# Mutations in a nanobody designed against an ArnR1-like protein

The target was an ArnR1-like winged helix-turn-helix domain-containing protein from a Candidatus Bathyarchaeota archaeon, possibly represented by a single domain. The site lay on its helices and neighboring loops.

Target sequence: MNSLRRQVRSRLSIIRDVLKCVKDEGKAPITRIMYGSRIPYDRLEPLLNELISKNILKRIENNGRKYYIITEKGNKLLNEIERFKNVLEKLGLEI

Starting nanobody (VHH): QVQLVESGGGLVQAGGSLRLSCAVSGRTYGIKQLGWFRQAPGKEREFVAGILWSFGITYVADSAKGRFTISRDNAKNSVYLQMDSLKPEDTALYYCAAIALYDDDSPGVFGEFVYWGQGTQVTVSS

Folding the sequences together gives this model.
Amino acid sequence: MNSLRRQVRSRLSIIRDVLKCVKDEGKAPITRIMYGSRIPYDRLEPLLNELISKNILKRIENNGRKYYIITEKGNKLLNEIERFKNVLEKLGLEI
Amino acid sequence: QVQLVESGGGLVQAGGSLRLSCAVSGRTYGIKQLGWFRQAPGKEREFVAGILWSFGITYVADSAKGRFTISRDNAKNSVYLQMDSLKPEDTALYYCAAIALYDDDSPGVFGEFVYWGQGTQVTVSS
């Protein structure tokens, strides 16, 4: 069913939405990221771990609660993703 | 300047696989994005897949999604297009292209693919 395509974001868009959410929150618990990015936990947690391993995000703990923050490298990546999406849109691609 | 050299094209049966390579040389420190494009006879050049050079994040066009994978070899300054489940409609001249930005004034077209290889032919027979 080709209409389902609009419900599945590219990996590029998924990463952009996660980073944007974390940046806008300043520091974000996973539940805020799930809501803001519309990504369920079982898909979001592995992605967050990958982004942490690449120093794009950091995880911090306050009072036993885990939060995610965007790094300077993460801000640079978010900017490059926005440029990449702009290039792809100029090429006529639906991101 | 950046130089791009494609290789790995050839003749393959439908359902088969090929791996294209793009060797990248020259002033590679300025590369931001690299992509694969293709052009079949009588058709416009179309984007196939792209990669953020420094971060390794990829995008694959819908016509190739699930069948093609773009990747980078950090040690070799090379980018690959793994093409699986090939179809006759994938027959085309495949180009590697790059967007680069340098600290000195770039020659003017931010956000466009301005560096191109000569292409490698892929022919898929039924």

All structures and changes in binding were computational predictions, and none was checked by experiment. Numbering ran sequentially along each chain rather than by an antibody scheme.

Initially, nanobody CDR2 residues Leu52, Phe55, Ile57 and Tyr59 covered a largely nonpolar surface around target Leu12, Leu77 and Phe84. Framework Phe37 and Phe47 met target Leu91, CDR3 reached target Arg83 and Val87, and CDR1 Lys32 formed a salt bridge with target Glu80. Each round mutated the best nanobody so far, called the template.

## Round 1: L52I

Leu52 in CDR2, which rested on target Ile81 and Phe84, became isoleucine. The calculation favored the mutation, and it entered the template. Ile52 kept both contacts and added target Glu80, although the Lys32 salt bridge and some packing by binder Phe55 and Ile57 were lost. Branching nearer the backbone may have fitted this helix better.

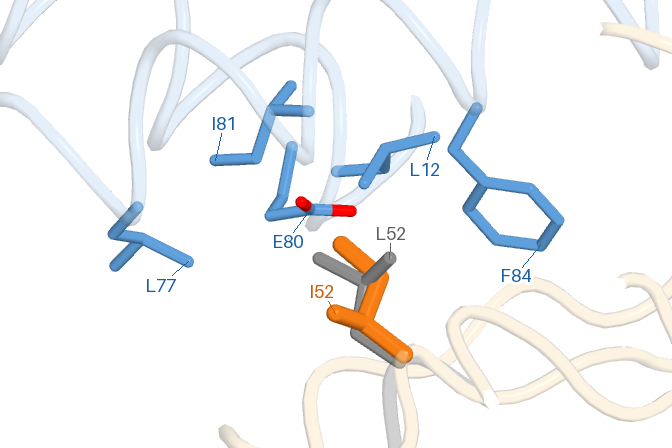
L52I is shown near target Glu80, Ile81 and Phe84, with the old side chain gray, the new one orange and target residues blue. In every panel, a dashed line is a polar contact in that particular model; only those that persist from model to model count as bonds in the text.

## Round 2: I51V and G111F

Ile51 in CDR2 only grazed target Phe84, as Gly111 in CDR3 did target Val87. Their replacement by valine and phenylalanine was strongly disfavored, and no reliable binding mode emerged. Crowding by the new ring was plausible, but the two effects were not separated.

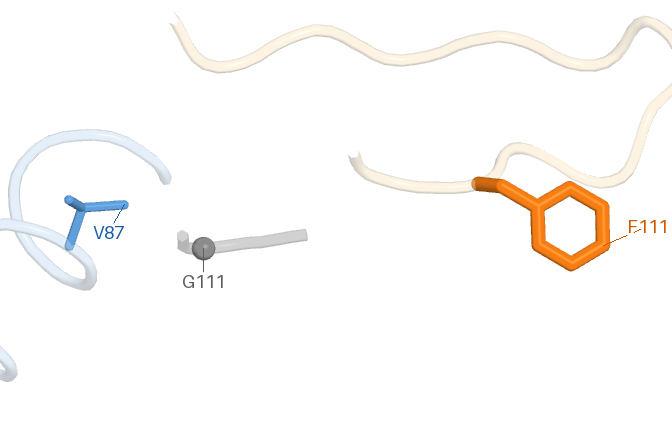
G111F is overlaid on the template's pose beside target Val87.

## Round 3: F55L

Leucine replaced Phe55 in CDR2, whose ring lay against target Lys73, Lys76 and Leu77. The calculation strongly disfavored this variant and could not place it with confidence. A broad ring probably covered the hydrocarbon stems of the lysines better than leucine could.

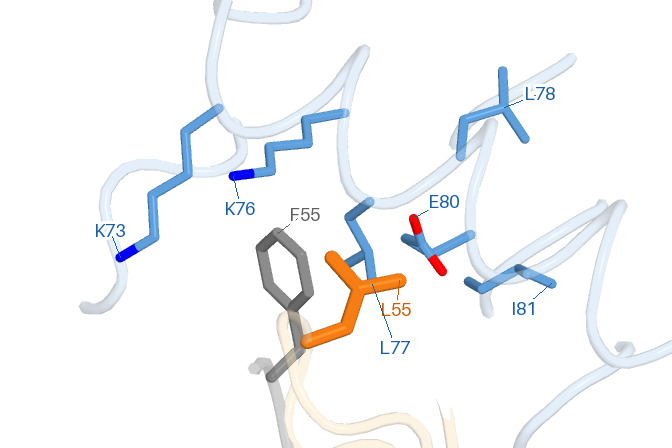
F55L is overlaid on the template's pose near target Lys73, Lys76 and Leu77.

## Round 4: I52L, F55S and I99V

Ile52 contacted target Glu80, Ile81 and Phe84, Phe55 covered the target's lysine patch, and Ile99 in CDR3 touched target Val87. Mutating all three was heavily disfavored and left the pose uncertain. The variant undid the earlier gain and removed nonpolar surface at two other positions, so any of the changes could have contributed.

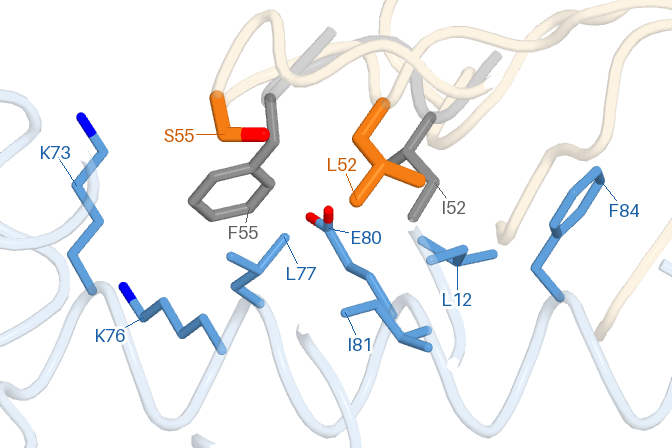
I52L and F55S appear with target Lys73, Leu77, Ile81 and Phe84.

## Round 5: K32R and I57V

In the template, Lys32 scarcely reached target Glu80, and Ile57 touched target Ile15. The arginine and valine pair was favored by the calculation and carried forward.

Arg32 restored the salt bridge to target Glu80, despite approaching the target's positive Arg83. Val57 nestled among target Leu12, Ile15 and Leu77, while binder Tyr59 and Phe110 lost target Phe84 and Arg83, respectively. Arginine's reach, valine's compact fit or both may have helped.

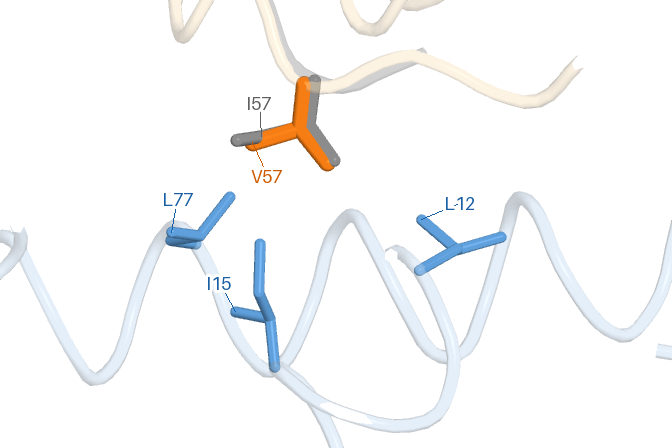
I57V is shown with target Leu12, Ile15 and Leu77.

## Round 6: F55N, Y59H and E112D

Phe55 on the lysine patch was mutated together with Tyr59, which contacted target Ser10, Leu88 and Ile95, and CDR3 Glu112, which had no lasting partner. The combination was strongly disfavored and gave no trustworthy complex. Smaller polar residues at two aromatic positions probably weakened nonpolar packing.

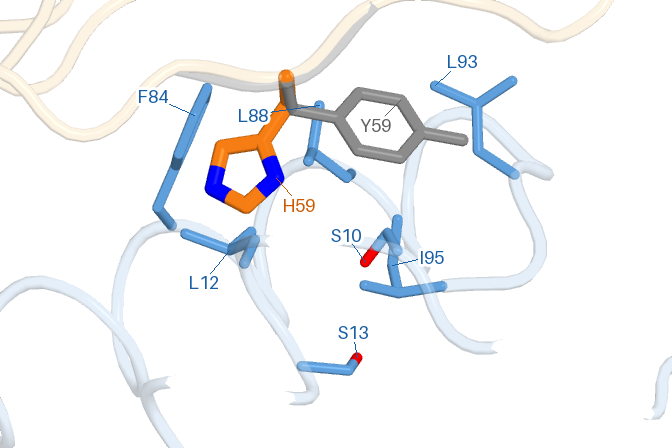
Y59H is overlaid on the template's pose near target Ser10, Leu88 and Ile95.

## Round 7: V57Y, Y59H and G111T

Val57 sat among target Leu12, Ile15 and Leu77, Tyr59 spanned target Ser10, Leu88 and Ile95, and Gly111 skimmed target Val87. The calculation disfavored their joint replacement by a wide margin. With no dependable pose, crowding by Tyr57 or Thr111 and poorer packing by His59 all remained possible causes.

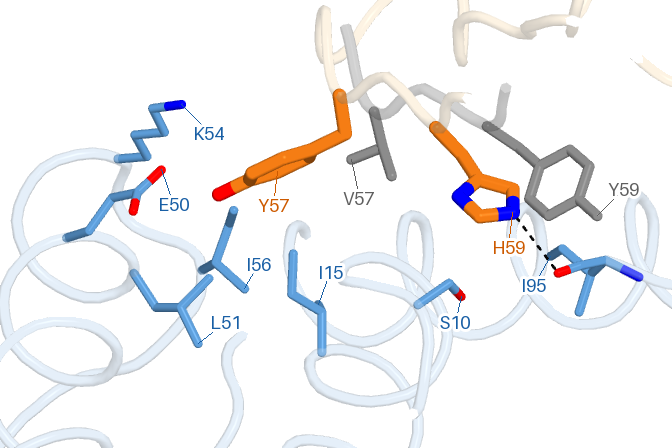
Y59H and V57Y appear with target Ser10, Ile15, Ile56 and Ile95.

## Round 8: G50S and I52L

Gly50 in CDR2, at the edge of target Phe84, became serine, while Ile52, on target Glu80, Ile81 and Phe84, reverted to leucine. This pair was strongly disfavored. Both new residues packed only against target Phe84, and binder Gln33 lost a hydrogen bond to target Glu80. Added contacts from binder Phe55 and Tyr59 apparently did not compensate for the narrower coverage at position 52.

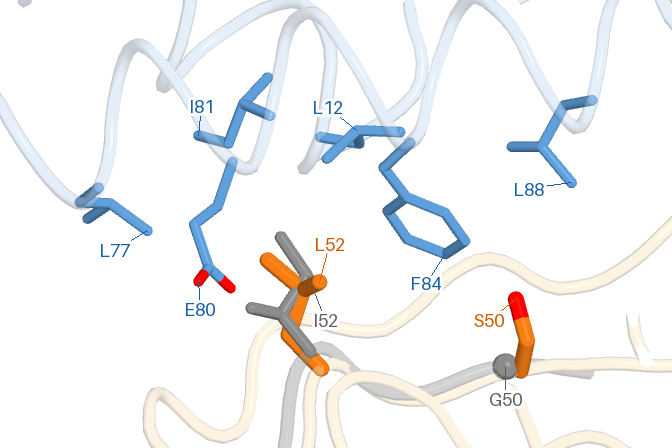
I52L and G50S are shown with target Glu80, Ile81 and Phe84.

## Round 9: G50A, I52T and L101V

Gly50 and CDR3 Leu101 made only glancing contact with target Phe84 and Arg83, respectively, whereas Ile52 was well seated on that helix. The triple mutant was heavily disfavored, and its placement was unresolved. Threonine preserved isoleucine's branching but brought a hydroxyl to a mostly nonpolar patch, which was one possible cost.

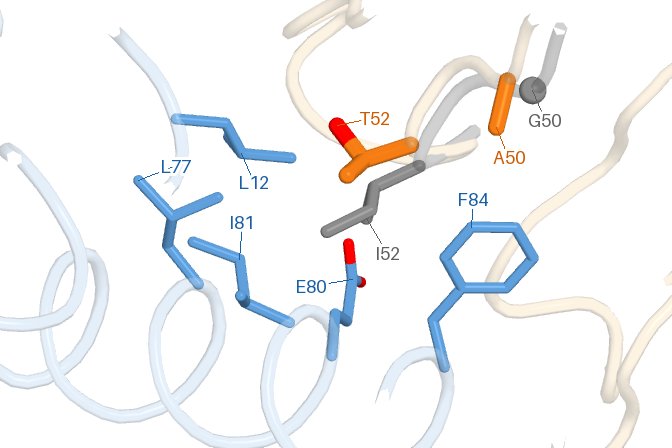
I52T and G50A appear near target Glu80, Ile81 and Phe84.

## Round 10: G111Q

Gly111, just within reach of target Val87, alone became glutamine. The calculation strongly disfavored it and found no convincing pose. Together with the phenylalanine and threonine variants, this suggested that the position lacked room for these side chains or needed glycine's backbone flexibility.

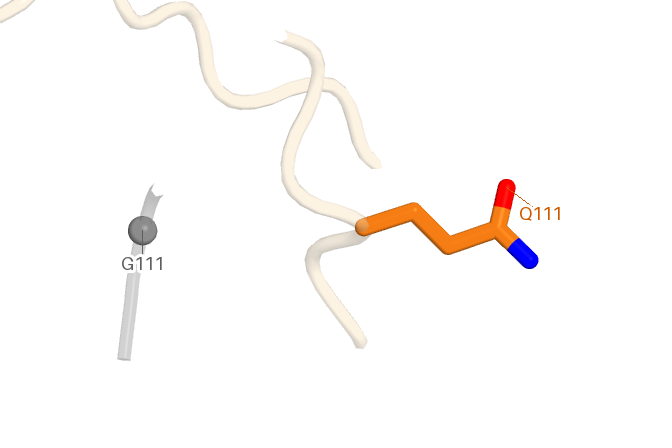
G111Q is overlaid on the template's pose, with no target residue near enough to draw.

## Round 11: S54D, G108S and F110L

Ser54 in CDR2 and Gly108 and Phe110 in CDR3 had no persistent target contacts. Their replacement was favored, and all three mutations joined the template. Leu110 packed against target Arg83, and binder Phe55 gained target Ile56, while Asp54 and Ser108 remained without steady partners. Leucine may have suited the arginine's aliphatic stem, though its contribution was not isolated.

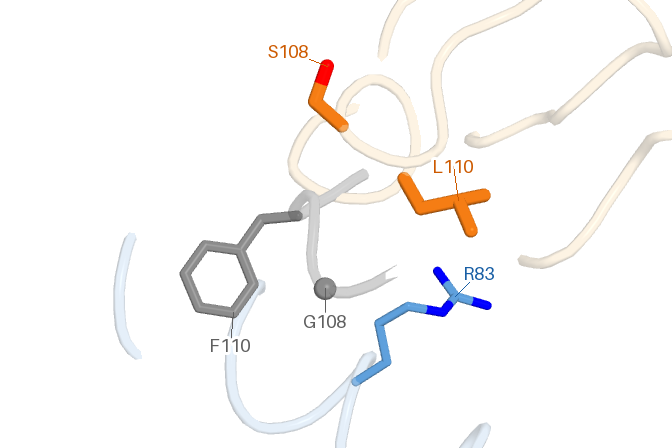
F110L and G108S are shown near target Arg83, with the earlier binder overlaid on the variant's pose.

## Round 12: I52S and I99W

Serine replaced Ile52, which touched target Glu80, Ile81 and Phe84, and tryptophan replaced Ile99 on target Val87. The result was strongly disfavored. The nanobody adopted a different pose, with Trp99 across target Glu80, Arg83, Phe84 and Val87 and Ser52 merely brushing target Leu77. The large ring's contacts seemingly could not substitute for the original arrangement.

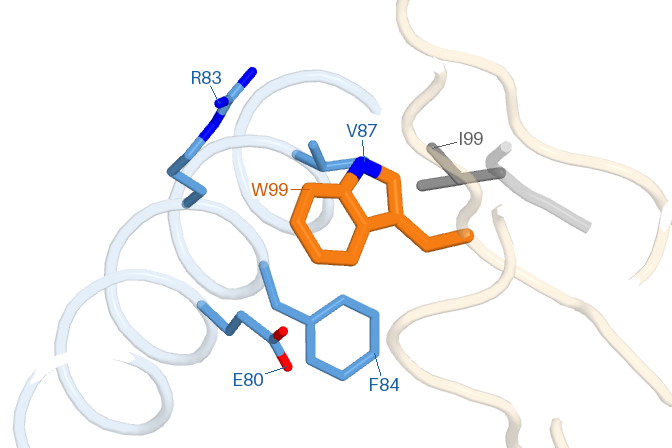
I99W appears with target Glu80, Arg83, Phe84 and Val87.

## Round 13: G30S and Q33N

In CDR1, Gly30 had no stable partner, whereas Gln33 hydrogen-bonded to target Glu80 and leaned on target Phe84. The calculation favored serine and asparagine here, making this variant the template. Asn33 kept the packing but hydrogen-bonded to target Arg83 instead. The shorter amide may have fitted better, although Ser30, still without a steady contact, could have influenced the loop.

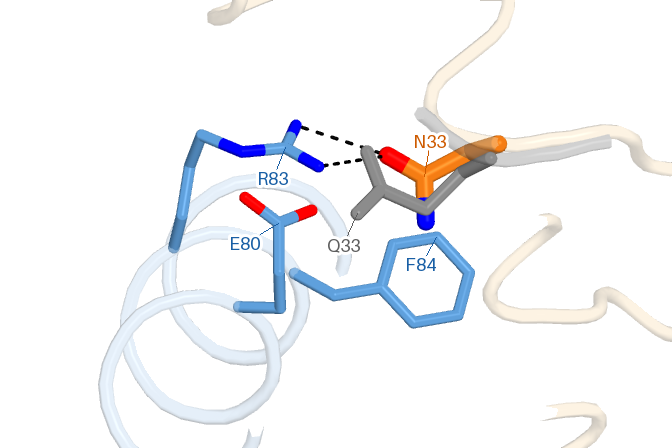
Q33N is shown with target Glu80, Arg83 and Phe84.

## Round 14: Y59F and F113Y

Tyr59, against target Ser10, Leu88 and Ile95, lost its hydroxyl, while CDR3 Phe113, against target Phe84 and Val87, gained one. The exchange was heavily disfavored. In a shifted pose, Phe59 met target Leu12 and Phe84, Tyr113 had no consistent contact, and binder Asn33 lost its hydrogen bond. The nonpolar patch may have accommodated the added hydroxyl poorly.

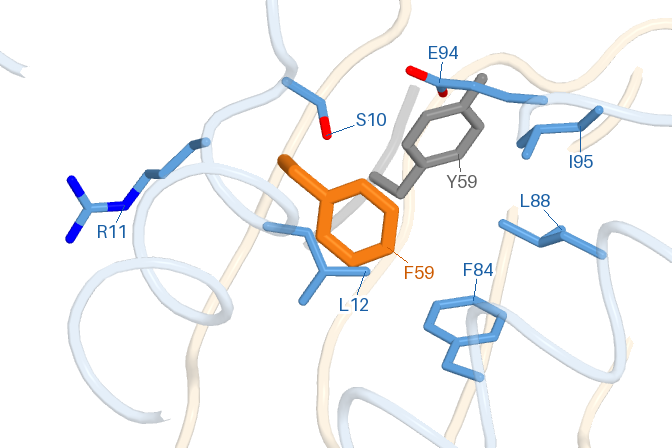
Y59F appears with target Ser10, Leu12, Phe84 and Leu88.

## Round 15: V57L and L110V

Val57 contacted target Leu12, Ile15 and Leu77, and Leu110 held target Arg83 through packing and a backbone hydrogen bond. Swapping their side chains was strongly disfavored by the calculation. Leu57 traded target Leu77 for Ile81, Val110 disengaged, and Asn33 lost its bond to target Arg83. These losses apparently outweighed a new salt bridge between binder Asp54 and target Lys76.

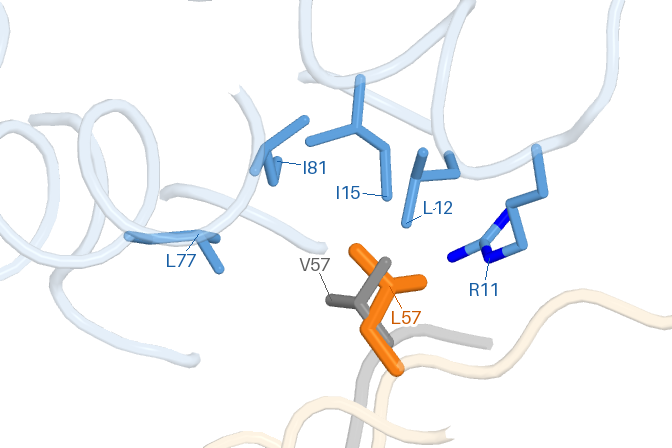
V57L is shown with target Leu12, Ile15, Leu77 and Ile81.

## Round 16: F55S and F113D

Phe55 covered target Ile56, Lys73, Lys76 and Leu77, and Phe113 covered target Phe84 and Val87. Serine and aspartate in their place were greatly disfavored, with no credible pose. Removing both rings and introducing a charge beside nonpolar residues probably undermined hydrophobic packing.

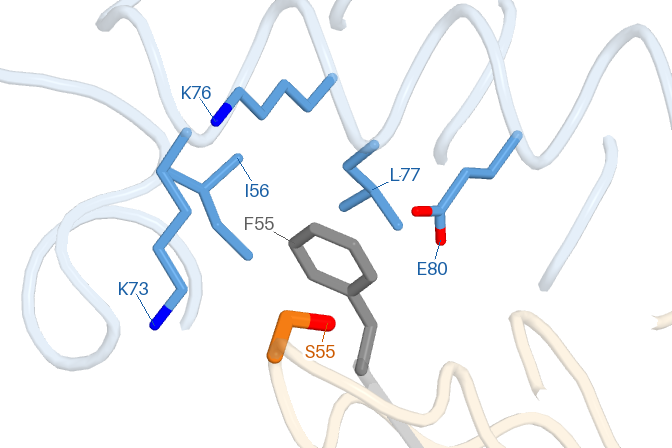
F55S appears near target Ile56, Lys73, Lys76 and Leu77.

## Round 17: Y59F

Tyr59, still against target Ser10, Leu88 and Ile95, became phenylalanine on its own. The calculation was essentially indifferent, and the template kept tyrosine. Phe59 retained those contacts and added target Leu93, while binder Phe113 lost target Val87. The hydroxyl thus seemed dispensable, implicating F113Y, alone or in combination, in round 14.

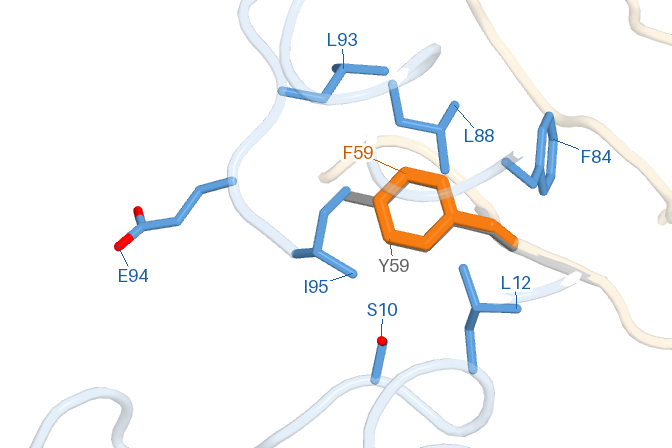
Y59F is shown with target Ser10, Leu88, Leu93 and Ile95.

## Round 18: I52T and F55H

Ile52, on target Glu80, Ile81 and Phe84, became threonine, and Phe55, over target Ile56, Leu77 and the lysines, became histidine. The calculation strongly disfavored the pair. The pose shifted, Thr52 lost target Ile81, and His55 packed only against target Leu77. Its new hydrogen bond to target Glu80 probably could not repay the lost packing, the broken Arg32 salt bridge and the missing hydrogen bonds to target Arg83.

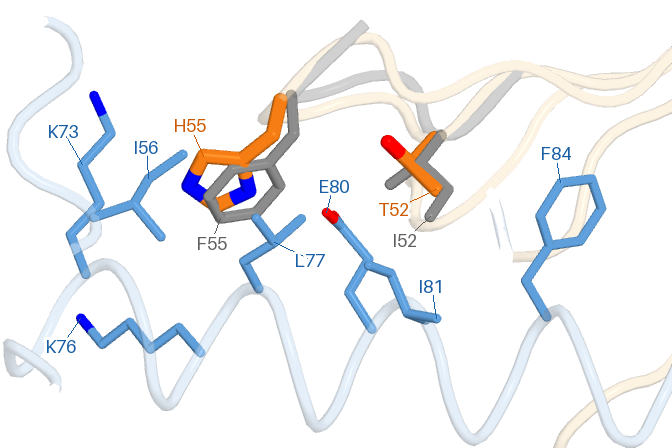
F55H and I52T appear with target Leu77, Glu80, Ile81 and Phe84.

## Round 19: F55L

Phe55, contacting target Ile56, Lys73, Lys76 and Leu77, became leucine in the updated template. As in round 3, the mutation was strongly disfavored. Leu55 kept target Ile56 and Leu77 but lost both lysines, while binder Asn33 and Phe47 lost their interactions with target Arg83 and Leu91, respectively. Hydrophobicity without the ring's breadth appeared insufficient.

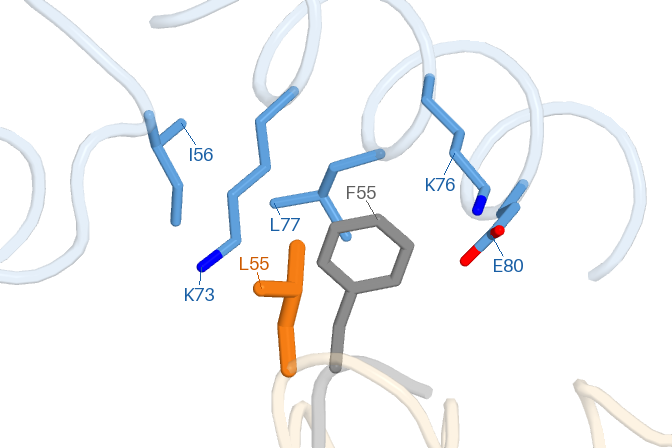
F55L is shown with target Ile56, Lys73, Lys76 and Leu77.

## The design with G30S, K32R, Q33N, L52I, S54D, I57V, G108S and F110L

The template from round 13 was the best overall. The calculation strongly favored it over the starting nanobody and modelled its interface with confidence.

Final sequence: QVQLVESGGGLVQAGGSLRLSCAVSGRTYSIRNLGWFRQAPGKEREFVAGIIWDFGVTYVADSAKGRFTISRDNAKNSVYLQMDSLKPEDTALYYCAAIALYDDDSPSVLGEFVYWGQGTQVTVSS

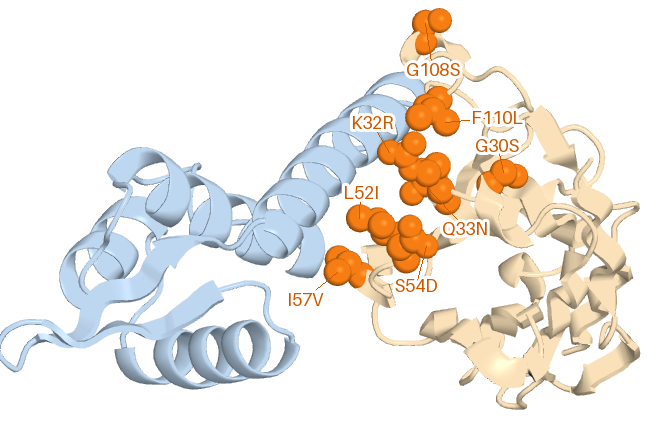
The whole complex shows the target in pale blue, the nanobody in pale orange and side chains differing from the start as orange spheres.

The predictions favored a closely fitted nonpolar CDR2. They preferred phenylalanine at 55 across target Leu77 and the lysine stems, and isoleucine at 52 on target Ile81 and Phe84. Compact valine at 57 belonged to a favored pair, and either tyrosine or phenylalanine served at 59. Binder Ile99 and Phe113 covered target Val87, while framework Phe37 and Phe47, never varied, covered target Leu91.

At the charged edge, favored combinations placed binder Arg32 against target Glu80, and binder Asn33 and Leu110 against target Arg83. The predictions argued against replacing binder Phe55 or Gly111. On the less direct evidence of combined mutations, they also discouraged polar residues at binder positions 52 and 113, histidine at 59 and extra bulk at 57 or 99, even where new contacts formed.